# Reading an antibody interface on a head-tail connector protein

An arginine on a loop of the target, a head-tail connector protein from Alphaproteobacteria, meets both chains of the antibody Fv studied here. Nearby helices offer several glutamates, mixed with basic and nonpolar side chains. Every structure and binding outcome here is computed, and nothing has been measured.

Target sequence: MTDLSALKLHLRLDADDTSEDTLLEAKLAAATAMARAYTGTSRTGPVRDEAILKIAAELYENREADAAPVEALRLLDPFRNWTFG

Starting antibody: VH: DVQLQESGPSLVKPSQTLSLTCSVTGDSIKRKLWSWIRKFPGNRLEYMGYVRSKKNKGYNPSLKSRISITRDTSKNQYYLDLNSVTTEDTATYYCANLLRGYWGQGTLVTVSA VL: DIVLTQSPATLSVTPGNSVSLSCRASQSIGTYLHWYQQKSHESPRLLIKYASLSMSGIPSRFSGSGSGTDFTLSINSVETEDFGMYFCQQSSGELDTFGGGTKLEIK

The predicted pose of the binder on its target:
């Protein structure tokens, strides 16, 4: 499970600083949706959680980012479901 | 493309404050983590500290009483101030965003009487 | 502080041969370990981030592996342009740290 406190730790933001919580939650939600779209599944796990944190961090740091970073996609590749198509 | 350029004095006397500027072009400095690193003679790198925002900055404990890292988003610049320098602070100083791989050219600062 | 110990301090190699550079962390850092190359009179260049993810434009002869405390940078078929300093850097702790470096030089 990726959550706000994990994202703050990943970004080196102070856990007690709540001034950007609404923004960070939005970035985490977007990252989760991108991971779901890429893999075709919502199943959680520590490798998927790490990928979501990397995506959320990129979305937070780069306002113009509209794609998951390569390192996150490489973590998600084993979770891709090829049963359709 | 993103470019970083250090500027400031190349010679500083002991006990003075070393002040350096990093000018960033090609990207906004907002919300990103910007660092100062120095390389001593003998090729040893030391991470000095970082700034992301006024409330999000961190300093190497060995320097924390002497160092200040600040930014000015309107100029797209960030700064190093190192107080009370000695000859042991002679080094090449780099500004950088480490995980994006952006580094300035480096500036040699010599501390001598 | 998380201490990164790089070994060997100097590695002499004939071009064409392969080498491995070691970086060991004083505590587990997961995969938050990154590799830089620095040639004389140049700024450091990021080669590998997150232990094994090559940066765009880095020759395929460079690869990274490891997790936890033990990390390796491998260079297959060393070329003359590869000589210089190599540093590991961690971003897991509250503050980044660098290893002491490995000098790769011609034998």
């Amino acid at each position: 499970m990726t959550d706000l406190s994990a994202l703050k730790l990943h970004l080196r933001l102070d856990a007690d600083d709540t001034s950007e919580d609404t923004l960070l939650e939005a970035k985490l939600a977007a990252a989760t949706a991108m991971a779901r779209a890429y893999t075709g599944t919502s199943r959680t796990g520590p490798v998927r959680d790490e990928a979501i944190l990397k995506i959320a961090a990129e979305l937070y740091e780069n306002r113009e980012a509209d794609a998951a970073p390569v390192e996150a996609l490489r973590l998600l590749d084993p979770f891709r479901n090829w049963t359709f198509g | 493309d993103v470019q970083l350029q250090e500027s400031g004095p190349s010679l500083v006397k002991p006990s003075q404050t070393l002040s350096l500027t990093c000018s960033v072009t090609g990207d906004s400095i907002k919300r990103k983590l910007w660092s100062w690193i120095r390389k001593f003679p003998g090729n040893r790198l030391e991470y000095m500290g970082y700034v992301r925002s006024k409330k999000n900055k961190g300093y190497n404990p060995s320097l924390k009483s002497r160092i200040s890292i600040t930014r000015d988003t309107s100029k797209n610049q960030y700064y190093l101030d190192l107080n009370s320098v000695t000859t042991e602070d002679t080094a090449t100083y780099y500004c950088a965003n480490l995980l994006r791989g952006y580094w300035g050219q480096g500036t040699l600062v010599t501390v001598s009487a | 502080d998380i201490v990164l110990t790089q070994s060997p301090a100097t590695l002499s190699v004939t071009p064409g041969n392969s080498v491995s550079l070691s970086c060991r962390a004083s505590q587990s850092i997961g995969t938050y370990l990154h590799w830089y190359q620095q040639k004389s009179h140049e700024s450091p260049r990021l080669l590998i981030k997150y232990a094994s993810l090559s940066m765009s434009g880095i020759p395929s002869r460079f690869s990274g592996s490891g997790s936890g405390t033990d990390f390796t940078l491998s260079i297959n078929s060393v070329e003359t342009e590869d000589f210089g300093m190599y540093f590991c850097q961690q971003s897991s702790g509250e503050l980044d740290t660098f290893g002491g470096g490995t000098k790769l030089e011609i034998k």

That arginine is Arg12. Antibody residues are marked HC (heavy chain) or LC (light chain) and numbered sequentially along each chain; unmarked residues belong to the target. Each variant is made from, and compared with, the parent, meaning the best design so far.

## 1. HC R31Q + LC Y50L

HC Arg31, in CDR-H1, hydrogen-bonds to the Tyr60 backbone and rests against Tyr60 and Glu61, near the like-charged Arg63. LC Tyr50, in CDR-L2, lies against Lys54. What happens when they become glutamine and leucine?

Result: Predicted binding is weaker, and the complex cannot be modelled with confidence. Lost packing at either position could be responsible.

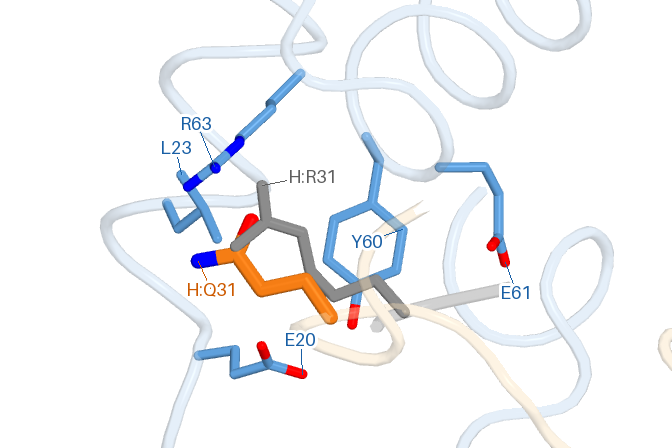
HC R31Q, with the old side chain gray, the new one orange, and target residues, including Tyr60, Glu61 and Arg63, blue. These views use one predicted model apiece and draw its polar contacts as dashes; the text goes by what most predictions agree on, which may be fewer bonds.

## 2. LC Y50R + LC S54Q

What if arginine replaces LC Tyr50 against Lys54, while glutamine replaces LC Ser54, which only grazes Arg74?

Result: The pair is expected to hurt, and no reliable pose emerges. Arginine may be repelled by Lys54, though its effect cannot be separated from the glutamine's.

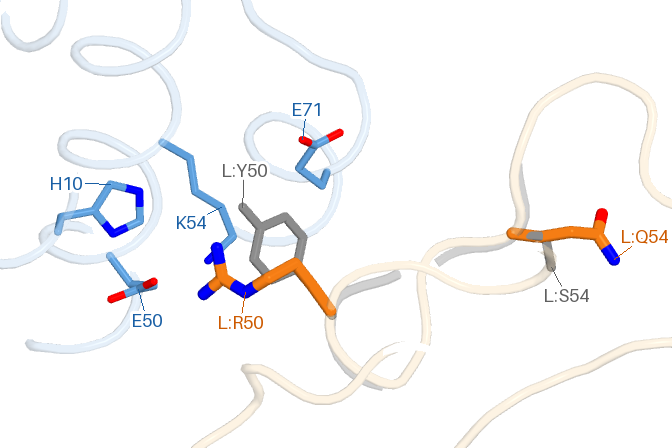
LC Y50R + LC S54Q laid onto the parent's pose, with His10, Glu50, Lys54 and Glu71.

## 3. HC Y50E

HC Tyr50, in CDR-H2, makes only marginal contact with Arg12. How does glutamate fare there?

Result: Computed binding goes down, and the antibody's placement becomes uncertain. An acid might seem a natural partner for Arg12, but added negative charge may be unwelcome at this glutamate-rich site.

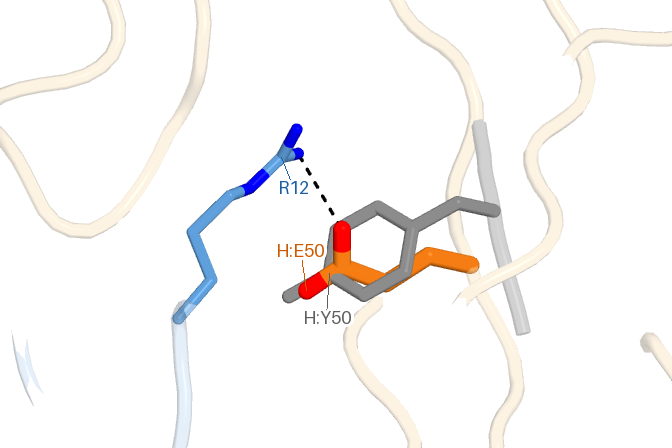
HC Y50E beside Arg12.

## 4. LC Y50N

What follows when the LC Tyr50 ring, lying against Lys54, gives way to a small amide?

Result: This is a predicted loss, with no dependable pose to inspect. An aromatic ring can cover a lysine's hydrocarbon stem and attract its charge. Losing that ring would also fit the leucine and arginine variants.

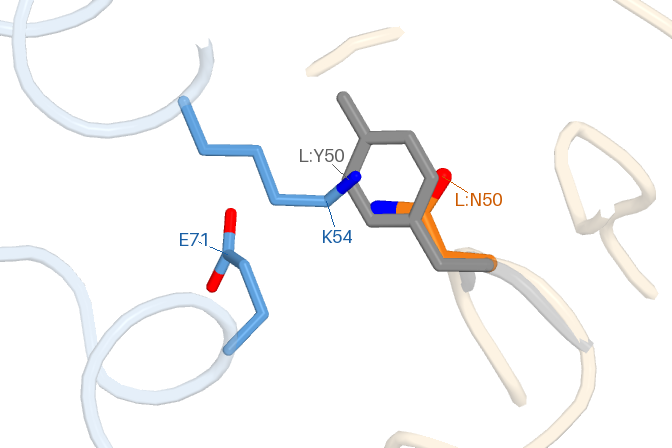
LC Y50N laid onto the parent's pose, with Lys54 and Glu71.

## 5. HC Y50R

What does arginine do in place of HC Tyr50, at the fringe of Arg12?

Result: Predicted binding is stronger, and this variant becomes the parent. HC Arg50 sits near the like-charged Arg12, which does not explain a gain, while HC Arg52 picks up packing against Leu13. That packing, or broader attraction to the acidic site, may be the reason; the latter also fits the loss with glutamate.

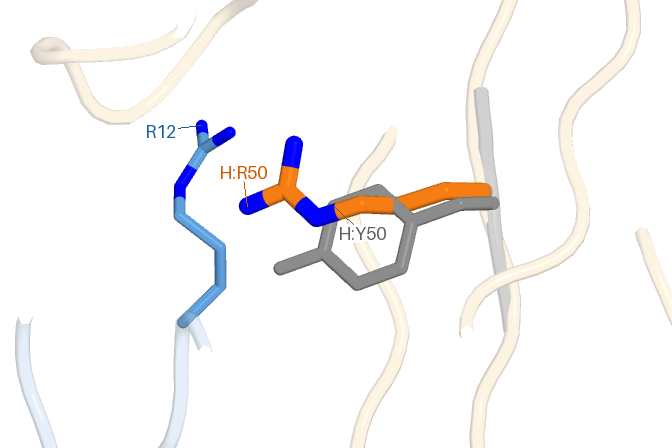
HC Y50R beside Arg12.

## 6. HC R31D + HC N56D

HC Arg31 touches Tyr60 and Glu61, and HC Asn56, in CDR-H2, hydrogen-bonds to the Arg12 backbone. What if both become aspartate?

Result: Computed binding goes down sharply, leaving no trustworthy pose. Aspartate's charged side chain cannot donate a hydrogen bond to a backbone carbonyl, and Glu61 may repel HC Asp31. Either substitution could dominate.

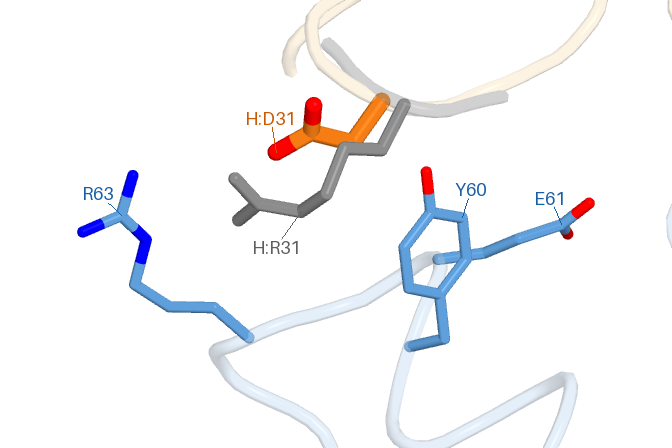
HC R31D laid onto the parent's pose, with Tyr60, Glu61 and Arg63.

## 7. LC L53D + LC S54L

In the parent's CDR-L2, LC Leu53 leans on Glu71, and the LC Ser54 backbone hydrogen-bonds to Arg74. How do aspartate and leucine compare?

Result: They are predicted to weaken binding. LC Asp53 forms a salt bridge with Lys54 but gives up the packing, and LC Leu54 only brushes Arg74. The new ion pair apparently does not repay what is lost.

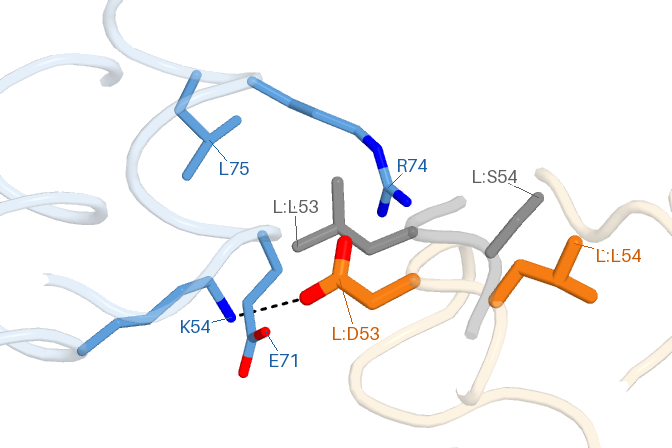
LC L53D + LC S54L with Lys54, Glu71, Arg74 and Leu75.

## 8. HC R100K

HC Arg100, in CDR-H3, forms salt bridges with Glu58 and Glu61. Does it matter if lysine carries the charge instead?

Result: Predicted binding is far weaker, and the complex has no well-defined pose. Charge alone seems insufficient here; arginine's longer reach or flat, hydrogen-bonding tip may be what counts.

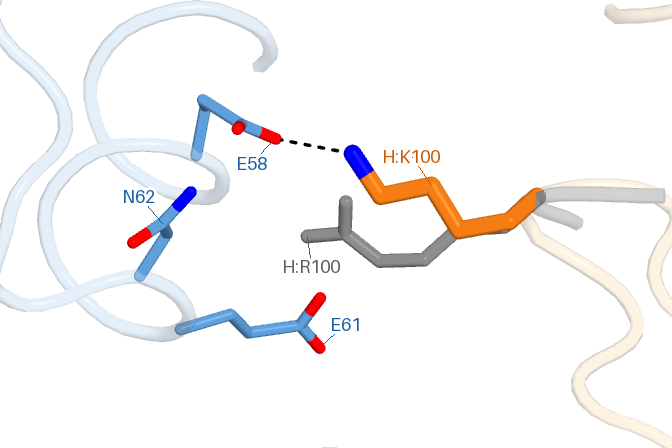
HC R100K with Glu58, Glu61 and Asn62.

## 9. HC R52Y + LC D96P

HC Arg52, in CDR-H2, hydrogen-bonds to the Leu11 backbone, touches Leu13 and Tyr60, and pairs with Glu61. LC Asp96, in CDR-L3, forms a salt bridge with Arg12. What do tyrosine and proline do here?

Result: A large predicted loss follows, and the new contacts cannot be reliably placed. Neither replacement can form a salt bridge, and proline may also reshape its loop, but their individual effects are unknown.

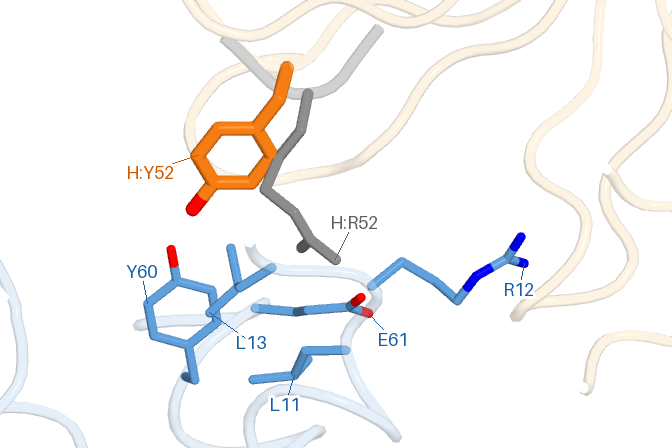
HC R52Y laid onto the parent's pose, with Leu11, Arg12, Leu13, Tyr60 and Glu61.

## 10. HC L99K

HC Leu99, in CDR-H3, has no consistent contact with the target. What changes with lysine?

Result: Computed binding goes up, and the substitution is carried forward. HC Lys99 forms a salt bridge with Glu61, the likely source of the gain. Elsewhere, LC Tyr32 now presses against Glu50 and LC Ser52 hydrogen-bonds to Arg74, while HC Arg52 loses its packing with Tyr60.

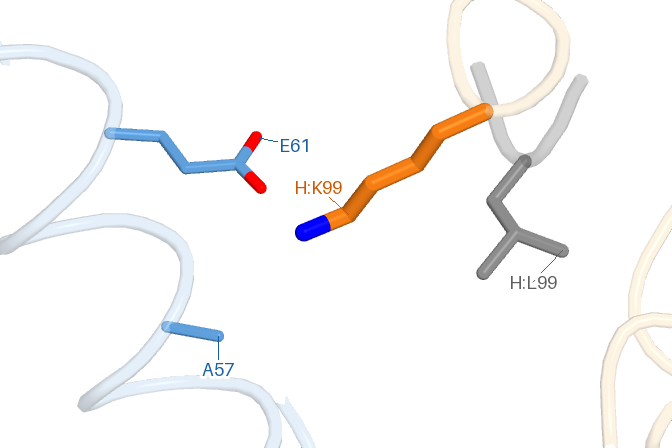
HC L99K with Ala57 and Glu61.

## 11. LC S91K + LC D96E

CDR-L3 holds Arg12 partly through the LC Ser91 backbone and the LC Asp96 salt bridge. What happens when both side chains grow longer?

Result: The pair is expected to hurt badly. Both contacts with Arg12 survive, but LC Tyr32 loses its hydrogen bond to His10 and its packing against His10 and Glu50. One or both larger side chains may displace that CDR-L1 ring.

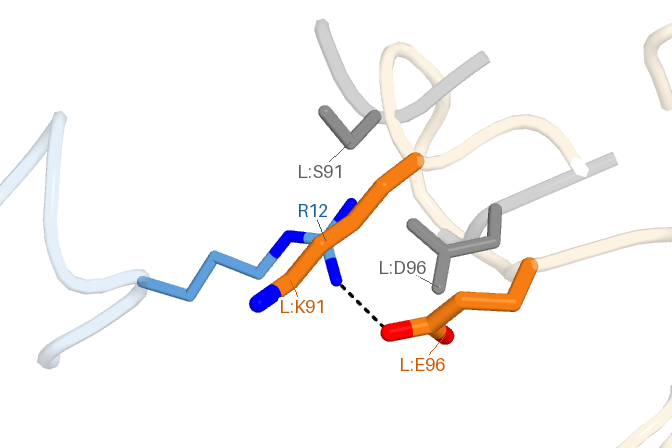
LC S91K + LC D96E with Arg12.

## 12. HC R100Y + LC E94N

HC Arg100 pairs with Glu58 and Glu61, while LC Glu94, in CDR-L3, hydrogen-bonds to Arg12 through its backbone. What comes of making both neutral?

Result: This is a predicted gain, and both substitutions enter the parent. HC Tyr100 lies against Glu58 and hydrogen-bonds to it, HC Lys99 adds a salt bridge to Glu58, and LC Asn94 keeps the backbone bond.

Tyrosine may supply the flat surface that lysine lacks at HC position 100, now that HC Lys99 supplies charge. Removing the LC acid could also contribute, so neither substitution earns sole credit.

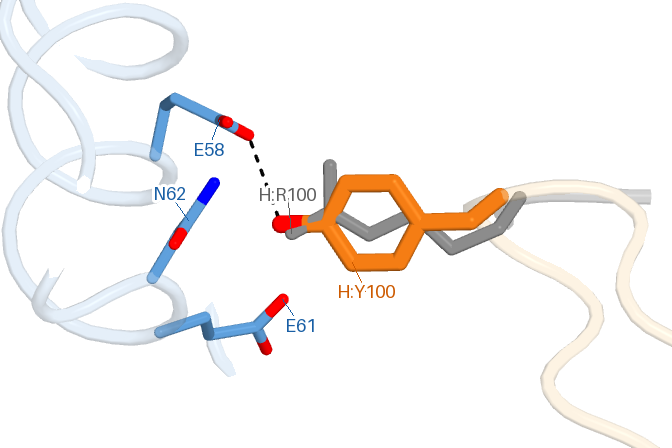
HC R100Y with Glu58, Glu61 and Asn62.

## 13. LC G93S

LC Gly93, in CDR-L3, makes a backbone hydrogen bond to Arg12. What does adding a small side chain do?

Result: Predicted binding is about the same, so the parent stays. LC Ser93 makes the same bond, presumably because it needs only the main chain.

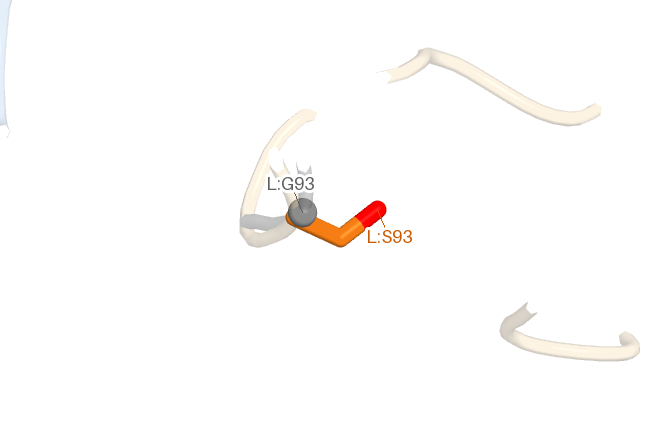
LC G93S, with no target residue close enough to draw.

## 14. HC R52I

HC Arg52 bonds to the Leu11 backbone, touches Leu13 and pairs with Glu61. How does a branched, nonpolar side chain compare?

Result: It is predicted to weaken binding. HC Ile52 rests against Arg12 and Leu13 but makes neither polar contact. HC Asn56 moves its hydrogen bond from the Arg12 backbone to that of Asp14 and touches Leu13; HC Lys99 gains packing with Glu61, and LC Leu53 leaves Val70. The extra packing seems a poor exchange for arginine's polar bonds.

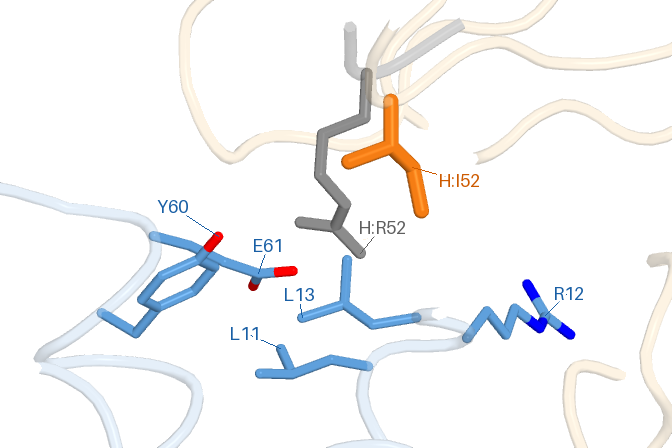
HC R52I with Leu11, Arg12, Leu13, Tyr60 and Glu61.

## 15. LC S54D + LC G93S

LC Ser54 now has no lasting target contact, and LC Gly93 meets Arg12 through its backbone. What if they become aspartate and serine?

Result: Computed binding holds roughly level, and neither substitution is kept. LC Asp54 finds no steady partner and LC Ser93 retains the backbone bond, so the interface appears undisturbed.

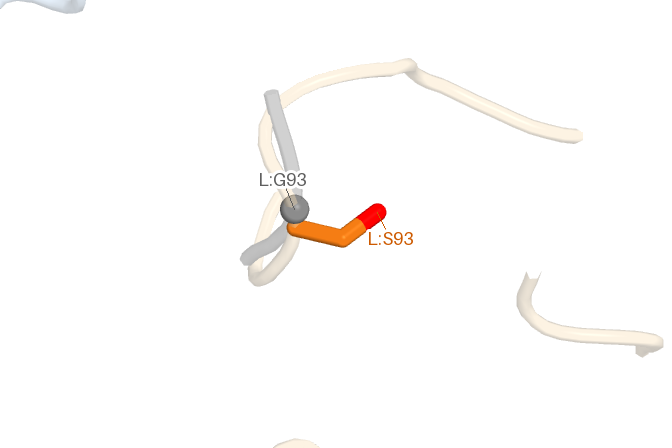
LC G93S in this paired variant, with no target residue near enough to show.

## 16. LC S54D

What does aspartate do by itself in place of the unengaged LC Ser54?

Result: There is no clear predicted change, and the parent is retained. LC Asp54 again makes no stable contact, which probably explains why its charge is tolerated.

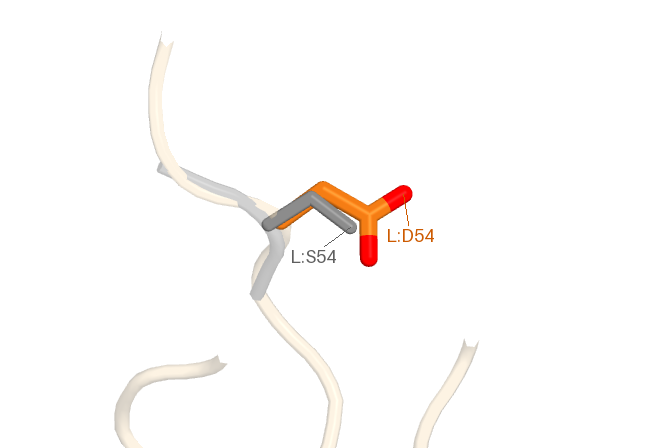
LC S54D, with no target residue within drawing range.

## 17. HC K99N + LC L53D

HC Lys99 pairs with Glu58 and Glu61, and LC Leu53 nestles against Val70, Glu71 and Arg74. How do asparagine and aspartate fare?

Result: Predicted binding is much weaker. HC Asn99 has only a hydrogen bond to Glu61. LC Asp53 forms salt bridges with Lys54 and Arg74 but lies against the like-charged Glu71. The hydrogen bonds linking LC Tyr32 to Glu50 and LC Asn94 to Arg12 also disappear. Lost charge pairing and new repulsion probably both matter, though neither is isolated.

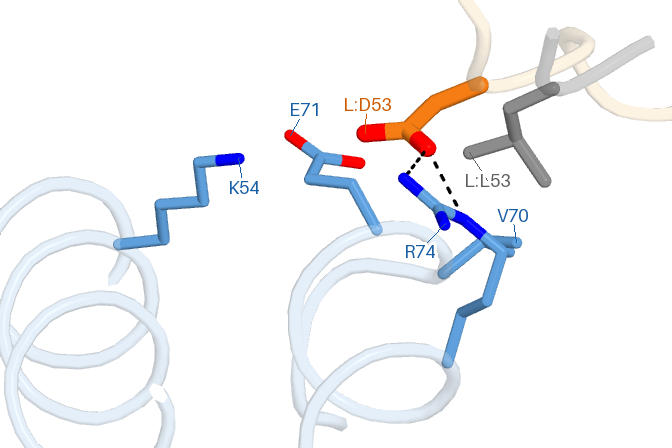
LC L53D with Lys54, Val70, Glu71 and Arg74.

## Which design comes out best?

Variant 12 does, carrying HC Y50R + HC L99K + HC R100Y + LC E94N. Its predicted binding is far stronger than the starting antibody's, and its interface is modelled with moderate confidence.

Final antibody: VH: DVQLQESGPSLVKPSQTLSLTCSVTGDSIKRKLWSWIRKFPGNRLEYMGRVRSKKNKGYNPSLKSRISITRDTSKNQYYLDLNSVTTEDTATYYCANLKYGYWGQGTLVTVSA VL: DIVLTQSPATLSVTPGNSVSLSCRASQSIGTYLHWYQQKSHESPRLLIKYASLSMSGIPSRFSGSGSGTDFTLSINSVETEDFGMYFCQQSSGNLDTFGGGTKLEIK

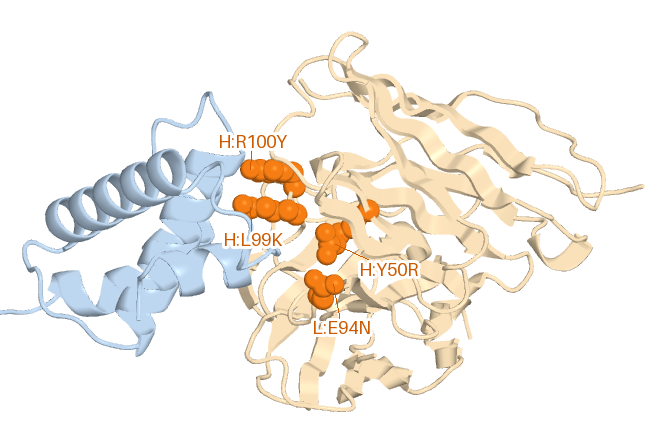
The whole final complex, with the target pale blue, the antibody pale orange, and side chains that differ from the start as orange spheres.

## What does this target want from a binder?

At Glu58 and Glu61, the predictions favor well-placed positive charge and hydrogen-bond donors. HC Lys99 pairs with both acids, HC Arg52 links Glu61 to the Leu11 backbone, and HC Tyr100 covers Glu58. HC Arg31 and HC Lys32 hold the backbone of Tyr60 and Glu61.

Around Arg12, they favor a CDR-L3 that offers backbone hydrogen bonds from LC positions 91, 93 and 94 alongside LC Asp96, with arginine at HC position 50 despite its like charge. The light chain also supplies packing: LC Tyr32 against His10 and Glu50, aromatic LC Tyr50 against Lys54, and nonpolar LC Leu53 against Val70, Glu71 and Arg74. LC S54D and LC G93S make little computed difference.

The predictions argue against glutamate at HC position 50, lysine at HC position 100, and giving up HC Arg52 or the LC Tyr50 ring. On evidence from paired substitutions only, they also disfavor aspartate at HC positions 31 and 56 or LC position 53, and longer side chains at LC positions 91 and 96. A new salt bridge is expected to help most where it costs little of the existing interface.